The starting design is an antibody Fv that lies along the helices of its target, a DUF2508 family protein from Eubacteriales.

Starting design: VH: EVQLQQSGAELVKAGASVKLSCPASGLRIRIGSMHWVKQRPEQGLEWIGRILPSKGVTKFDPKFQGKATITADTSSNTAYLQLSSLTSEDTAVYYCAREMFFDFDYWGQGTTLTVSS VL: DIQMTQSSSSFSVSLGDRVTITCKATEDINGIIAWYQQKPGSAPRLLISGSFMRATGVPSRFSGSGSGKDYTLSITSLQTEDVATYYCQQFEVPPPTFGGGTKLEIK

Target: MKIKDAAPVQDSRKQQLLEDIARTKSALDRAYSNFENVIDPDLIDSSIYELQSIQMRYRFLLRQASLLEESS

Predicted starting complex, target first:
């Protein structure tokens, strides 16, 4: 049947946010490595947009983490 | 190793202009943004402005508008700060710093500018 | 612009102390705050990003916390190499702005 009671919802959400933040920082490392040697102008622009997307997700995750700290 | 190896100390006459350089190694300035920060003797940190080197777009604190010009050369991996119409108020250490995630993760060692009358 | 206020400009501290440095923003900054260490004659060094995450190479005795407008940097078991000036910086709303700094001095 189902898994019995999970950890409290707020603790699980906080752990998920910390993991998502870590993944987002890892995504930056990979994107940076991929971008370092790009020459084609369209690929340069694509890489810049990818990096900006990672930055915005990181910002969003930090805001979510801050909201959880306020509710505790 | 990441290094922002700023140009050496400058002694410049009031009224003149100066151009400070921030060559980078171990990172590409084309990624993220390059910022400039002023620190007067025994004072705190003051943001001047930044450039997005990939697009050449700049932004400045209003009090440095017309005083500061920020440029970048992605082929030499170098950011620049030019200050015009120098006065004694411009005597300070000037730092370049890389920003990627809303903080400055790498800083140059600073360039001391002294403005003489 | 968001103003950042560090209420103490200096602390006299002893080795081994727990030190808490505070920073208050004029508006909610949602954890988009960094802490820097600056030693005399040197550039600032990033210690804490995103209000709580230690930068690479930063000893575990440094920690950050806070939410909304109120944030802290804590140093447990103060060491001699921790004598420096500490700055907070927000970037929730451009332009990025710094606190006035808090200088630690050994008694």
């Amino acid at each position: 049947m189902k898994i019995k009671d999970a950890a409290p919802v707020q603790d699980s959400r906080k752990q998920q946010l910390l993991e998502d933040i870590a993944r987002t920082k890892s995504a930056l490392d990979r994107a940076y490595s991929n971008f370092e040697n790009v020459i084609d102008p369209d690929l340069i622009d694509s890489s810049i947009y990818e990096l900006q997307s990672i930055q915005m997700r990181y910002r969003f995750l930090l805001r979510q983490a801050s909201l959880l700290e306020e509710s505790s | 190793e990441v290094q922002l190896q700023q140009s050496g100390a400058e002694l410049v006459k009031a009224g003149a202009s100066v151009k400070l350089s921030c060559p980078a190694s171990g990172l590409r300035i084309r990624i993220g943004s390059m910022h400039w920060v002023k620190q007067r003797p025994e004072q705190g940190l003051e943001w001047i402005g930044r450039i997005l080197p990939s697009k050449g777009v700049t932004k400045f604190d209003p009090k440095f508008q017309g005083k500061a010009t920020i440029t970048a050369d992605t082929s030499s991996n170098t950011a620049y700060l030019q200050l015009s119409s120098l006065t004694s108020e411009d005597t300070a250490v000037y730092y370049c710093a890389r920003e990627m995630f809303f903080d400055f993760d790498y800083w140059g060692q600073g360039t001391t500018l002294t403005v003489s009358s | 612009d968001i103003q950042m206020t560090q209420s103490s400009s200096s602390f006299s501290v002893s080795l081994g102390d727990r030190v808490t440095i505070t920073c208050k923003a004029t508006e909610d900054i949602n954890g988009i705050i960094a802490w820097y260490q600056q030693k005399p004659g040197s550039a600032p060094r990033l210690l804490i990003s995103g209000s709580f995450m230690r930068a690479t190479g930063v000893p575990s005795r440094f920690s950050g916390s806070g939410s909304g407008k109120d944030y802290t940097l804590s140093i447990t078991s103060l060491q001699t190499e921790d004598v420096a000036t500490y700055y907070c910086q927000q970037f929730e709303v451009p332009p990025p702005t710094f606190g006035g700094g808090t200088k630690l001095e050994i008694k």

All structures and outcomes here are computed predictions, plausible but untested by experiment. Binder residues carry H: or L: for the heavy or light chain, target residues have no prefix, and numbering is sequential along each chain.

In CDR-H1, H:I31 rests against Y32, F35 and L51. CDR-H3 sets H:F101 and H:F102 around Y58. The light chain covers L18, I21 and L62, while L:E92 forms salt bridges with R59 and R63. Each trial alters the parent sequence, meaning the best design so far.

What happens with L:N30G, which removes a CDR-L1 side chain lying against R63?

Result: The design ranks about the same, and the parent sequence stays. Glycine only grazes L62, R63 and S66, so the asparagine's contact probably contributes little.

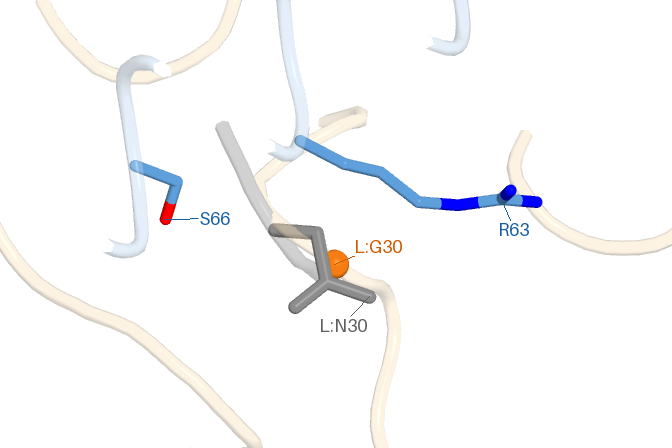
L:N30G beside R63 and S66, with the old side chain gray, the new one orange and target residues blue, as in all close-ups. Each close-up shows one of several predicted models, with close polar atoms joined by dashes; some don't hold up in repeat predictions, and the text doesn't count them.

H:G32 in CDR-H1 has no steady contact with the target. What does H:G32D do?

Result: It ranks higher and is carried forward. The aspartate lies against Y32 and hydrogen-bonds to it, while H:R30 gains bonds to the backbone of F35 and E36. A small polar side chain may help settle this loop.

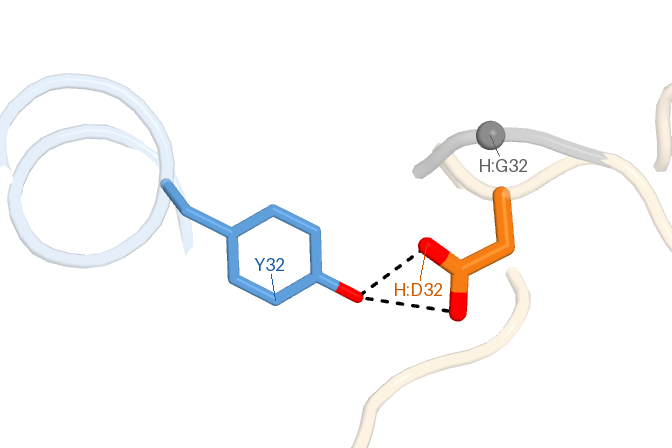
H:G32D beside target residue Y32.

H:F101 now touches K25, L28 and Y58. How does the smaller, nonaromatic side chain of H:F101L fare?

Result: This design is superior by the score and becomes the parent sequence. Leucine keeps those neighbours and also meets Q55, suggesting that its shape fits between the helices more comfortably than a ring.

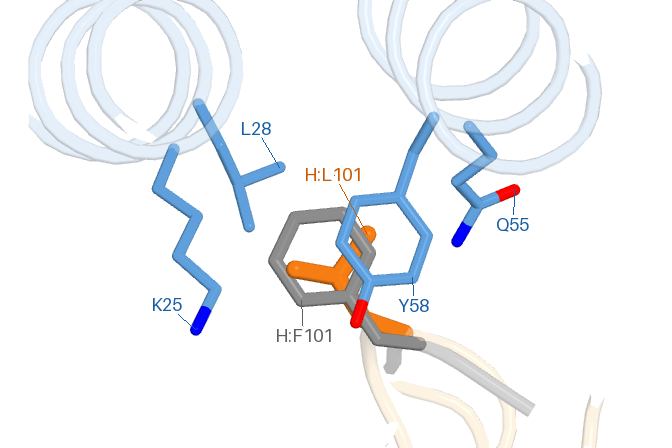
H:F101L among K25, L28, Q55 and Y58.

In CDR-L2, L:F52 leans on L18 and A65. What follows from L:F52V?

Result: The variant ranks lower and is dropped. Valine makes no steady target contact; although hydrophobic, it is probably too short to reach this patch.

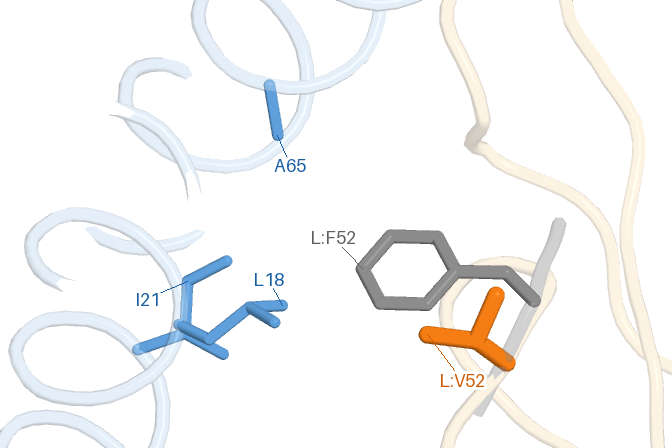
L:F52V with L18, I21 and A65.

Suppose we pair H:L101Y with L:N30H, replacing the leucine among K25, L28, Q55 and Y58 and the asparagine against R63. What then?

Result: The pair ranks worse and is not kept. Histidine still meets R63. Tyrosine hydrogen-bonds to D29 but gives up Q55 and Y58, and L:M53 also loses Y58. The larger polar ring may fit poorly, though either substitution could be responsible.

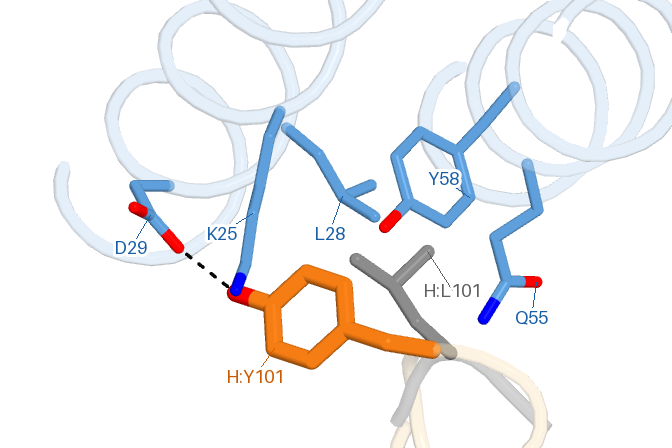
H:L101Y with K25, L28, D29, Q55 and Y58.

H:S54 in CDR-H2 skims I44 and I48, while H:F102 lies on Q55, Y58 and R59. Where do H:S54D and H:F102L together leave us?

Result: The ranking hardly moves, so the parent sequence stands. Aspartate touches I48 but approaches the similarly charged D45, and leucine holds Y58 and R59 without Q55. Backbone hydrogen bonds are both gained and lost elsewhere, so the effects may cancel.

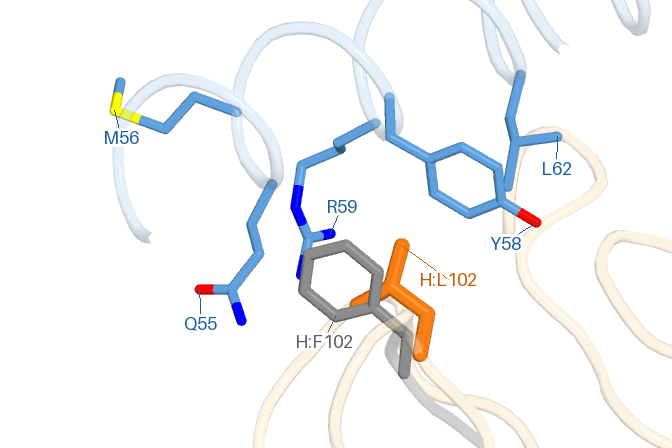
H:F102L with Q55, M56, Y58, R59 and L62.

What does H:I31D do, putting a negative charge where isoleucine meets Y32, F35 and L51?

Result: It ranks far lower and is discarded. The pose shifts, the aspartate ends up near the acidic E36, and H:K55 loses its salt bridge to D45. Trading hydrophobic packing for charge repulsion is the likely cause.

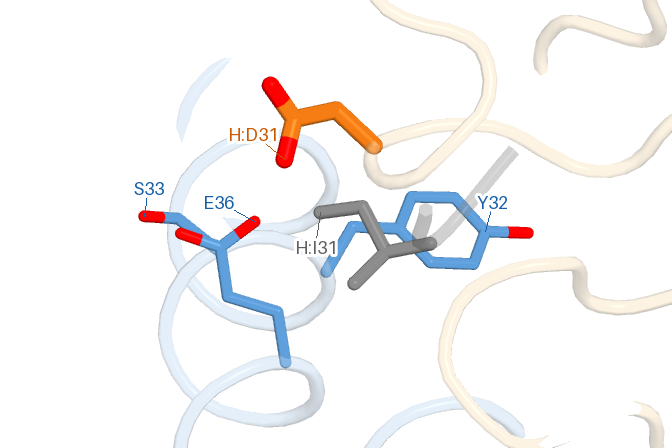
H:I31D near Y32, S33 and E36, with the old binder laid onto the new pose.

H:R28 in CDR-H1 only brushes E36, and L:G50 in CDR-L2 has slight contact with Y58 and L62. What comes of H:R28Y plus L:G50Y?

Result: The design is far inferior by the score, and neither substitution stays. The binder can no longer be placed reliably on the target, so there are no contacts to interpret. Crowding where glycine stood is one possibility.

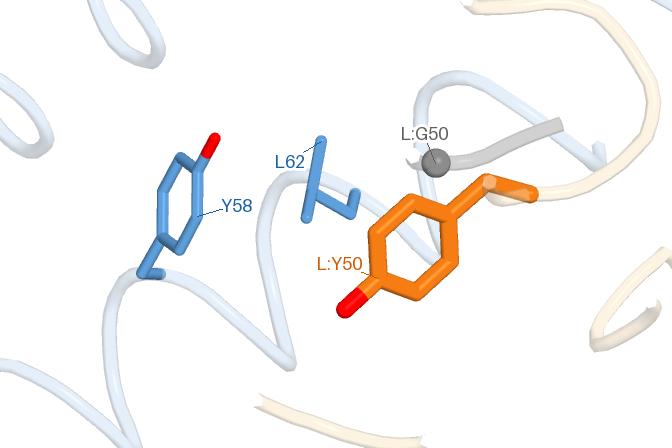
L:G50Y with Y58 and L62.

H:I31 sits on Y32, F35 and L51, and H:L101 on K25, L28, Q55 and Y58. How does H:I31R with H:L101I compare?

Result: This pair ranks far worse and is set aside. Arginine forms a salt bridge with D29 in a shifted pose, leaving the hydrophobic patch, while H:I101 keeps the leucine's neighbours. The abandoned patch is a plausible cause, as with aspartate, but this trial cannot separate the substitutions.

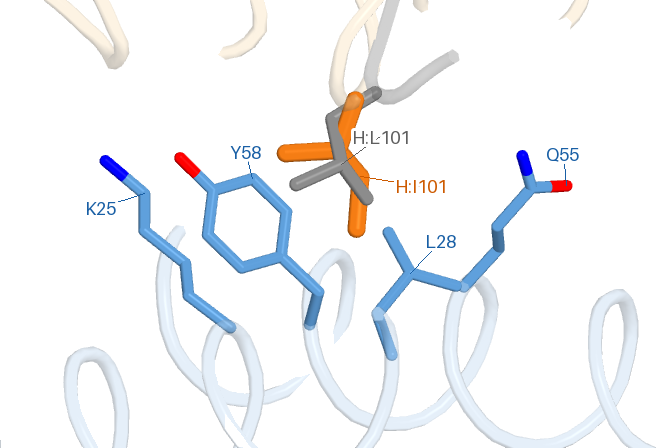
H:L101I among K25, L28, Q55 and Y58.

What if L:N30I alone makes the residue against R63 hydrophobic?

Result: The design ranks far lower than the parent sequence, which stays. Isoleucine still touches R63, but L:I32 loses L62 and L:E92 loses its salt bridge to R59. Since glycine is tolerated here, the likely trouble is branched bulk disturbing nearby contacts.

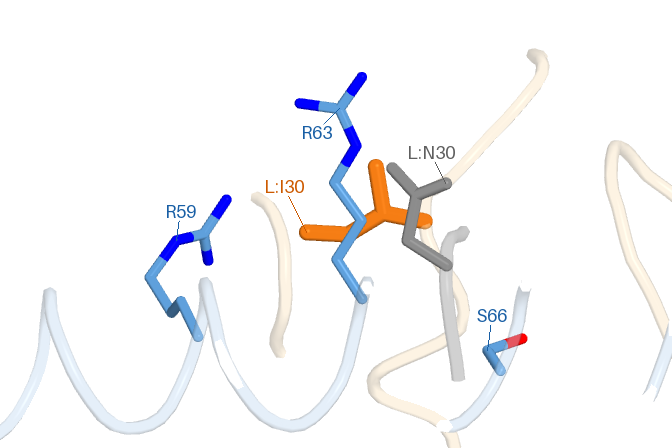
L:N30I with R59, R63 and S66.

In CDR-H2, H:K55 forms a salt bridge with D45 and rests on I48. What would you expect of H:K55Y?

Result: It is about level by the score and is not adopted. Tyrosine hydrogen-bonds to D45 and lies against both residues, which may compensate for the missing charge pair.

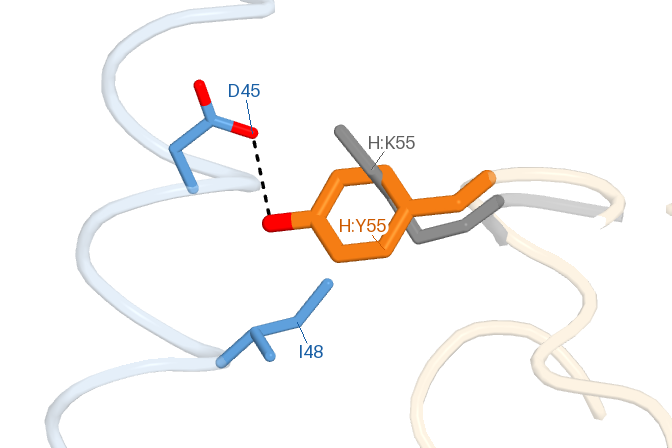
H:K55Y beside D45 and I48.

H:L27 in CDR-H1 has no consistent target contact, and L:G31 in CDR-L1 just reaches L62 and S66. How do H:L27W and L:G31T fare together?

Result: They rank lower, and both are dropped. Tryptophan meets Y32, threonine meets S66, and other contacts appear, although L:N30 loses R63. These changes, mostly gains, do not explain the decline.

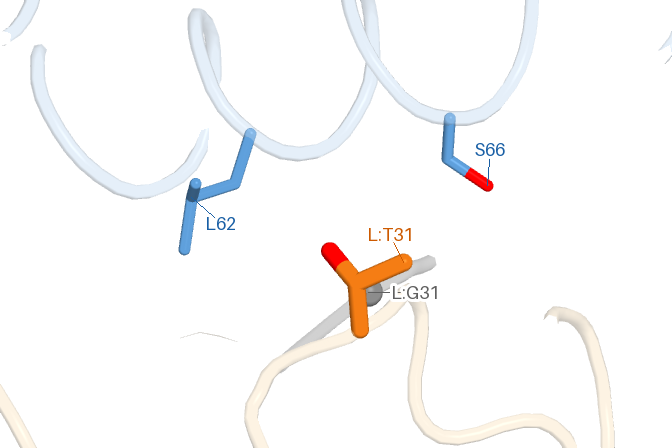
L:G31T beside L62 and S66.

What about L:G31T with L:F52L, replacing the glycine near L62 and S66 and the ring on L18 and A65?

Result: The combination is far inferior by the score and is discarded. Threonine touches S66 and hydrogen-bonds to the backbone of L62, but leucine loses L18 and scarcely reaches A65. As with valine, losing the ring probably matters, though threonine may share the blame.

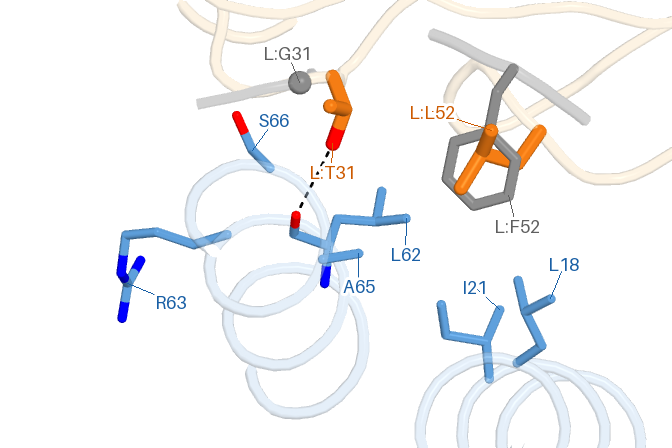
L:F52L and L:G31T with L18, I21, L62, R63, A65 and S66.

Take H:I31F, at the isoleucine on Y32, F35 and L51, together with L:N30P, at the asparagine on R63. Where does this design land?

Result: It ranks roughly alongside the parent sequence, which is retained. Phenylalanine keeps the patch and extends to I44, S47 and I48, while proline still meets R63. The H:K55 salt bridge is lost, perhaps offsetting the gains. The patch appears to accept a larger hydrophobic residue.

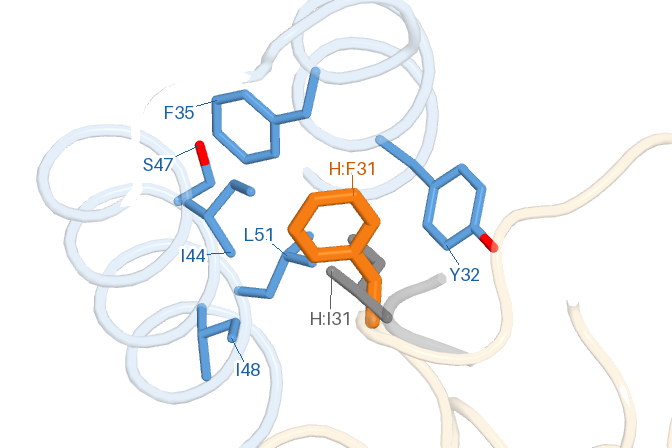
H:I31F among Y32, F35, I44, S47, I48 and L51.

In the current parent sequence, H:D32 touches Y32 only lightly. What happens when H:D32S removes its charge?

Result: The rank is essentially unchanged, and aspartate stays. Serine makes a similarly light contact, suggesting that this position does not need a negative charge.

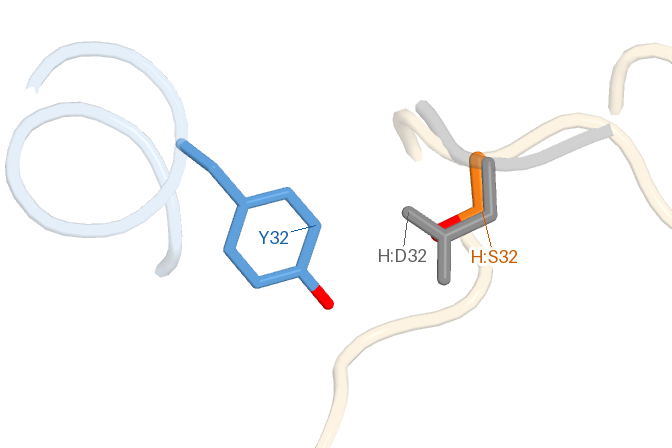
H:D32S beside Y32.

H:L101 contacts K25, L28, Q55 and Y58, and H:F102 contacts Q55, Y58 and R59. What do H:L101I and H:F102Y do together?

Result: The design ranks far worse, and neither is kept. Isoleucine loses K25, while tyrosine retains the ring's contacts and hydrogen-bonds to the backbone of Q55. Such small differences hardly explain the drop. Both designs containing H:L101I fare badly, hinting that branching near the backbone is unwelcome, but neither isolates it.

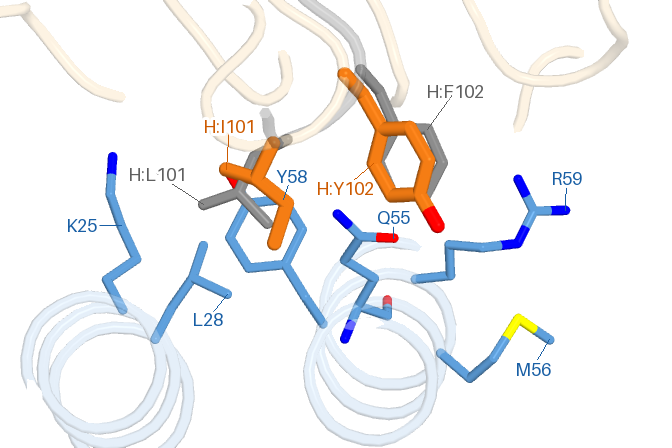
H:F102Y and H:L101I with K25, L28, Q55, M56, Y58 and R59.

H:R30 in CDR-H1 hydrogen-bonds to the backbone of V38. H:M100 in CDR-H3 lies on L28 and Y32 and bonds through its own backbone to Q55. What follows from H:R30G with H:M100K?

Result: The pair ranks better and is carried forward. Glycine just grazes F35, and lysine keeps L28 and Y32 without the Q55 bond. H:R28 now rests on F35 and hydrogen-bonds to the backbone of F35 and E36. Glycine may let the loop bring H:R28 closer, but neither substitution can be credited alone.

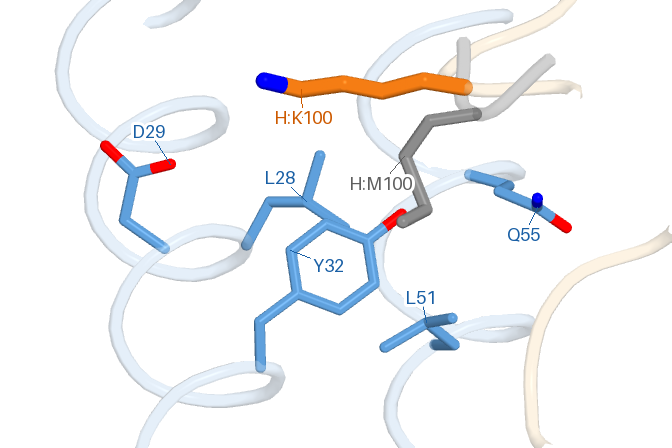
H:M100K with L28, D29, Y32, L51 and Q55.

This is the best design overall. It carries H:R30G, H:G32D, H:M100K and H:F101L, ranks far higher than the start, and has a confidently predicted interface.

Final design: VH: EVQLQQSGAELVKAGASVKLSCPASGLRIGIDSMHWVKQRPEQGLEWIGRILPSKGVTKFDPKFQGKATITADTSSNTAYLQLSSLTSEDTAVYYCAREKLFDFDYWGQGTTLTVSS VL: DIQMTQSSSSFSVSLGDRVTITCKATEDINGIIAWYQQKPGSAPRLLISGSFMRATGVPSRFSGSGSGKDYTLSITSLQTEDVATYYCQQFEVPPPTFGGGTKLEIK

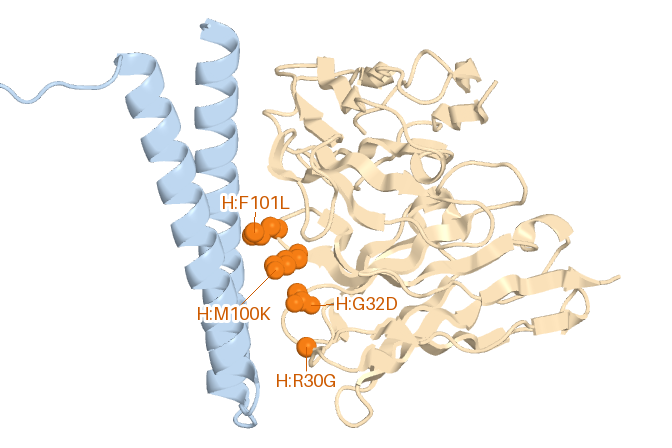
The final complex, with the target pale blue, the binder pale orange and side chains that differ from the start as orange spheres.

What, then, does this target want from a binder? The predictions favor hydrophobic side chains shaped to each patch: isoleucine, or perhaps phenylalanine, at H:31 against Y32, F35 and L51; leucine at H:101 against L28, Q55 and Y58; and phenylalanine at L:52, long enough to reach L18. H:F102, L:I32 and L:M53 complete the modelled packing around Y58, R59 and L62.

Around that core, they favor a small polar residue at H:32 beside Y32, lysine or tyrosine at H:55 to partner D45, and H:G30 together with H:K100. In the final model, H:R28 bonds to the backbone of F35, E36 and V38, and L:E92 pairs with R59.

The predictions disfavor charge at H:31, a shorter side chain at L:52 and isoleucine at L:30. Tyrosine or isoleucine at H:101 and threonine at L:31 are also suspect, though tested only in pairs, and H:R28Y with L:G50Y is a combination to avoid. Extra contacts do not reliably raise the ranking, so the predictions favor preserving the fit on these hydrophobic patches first.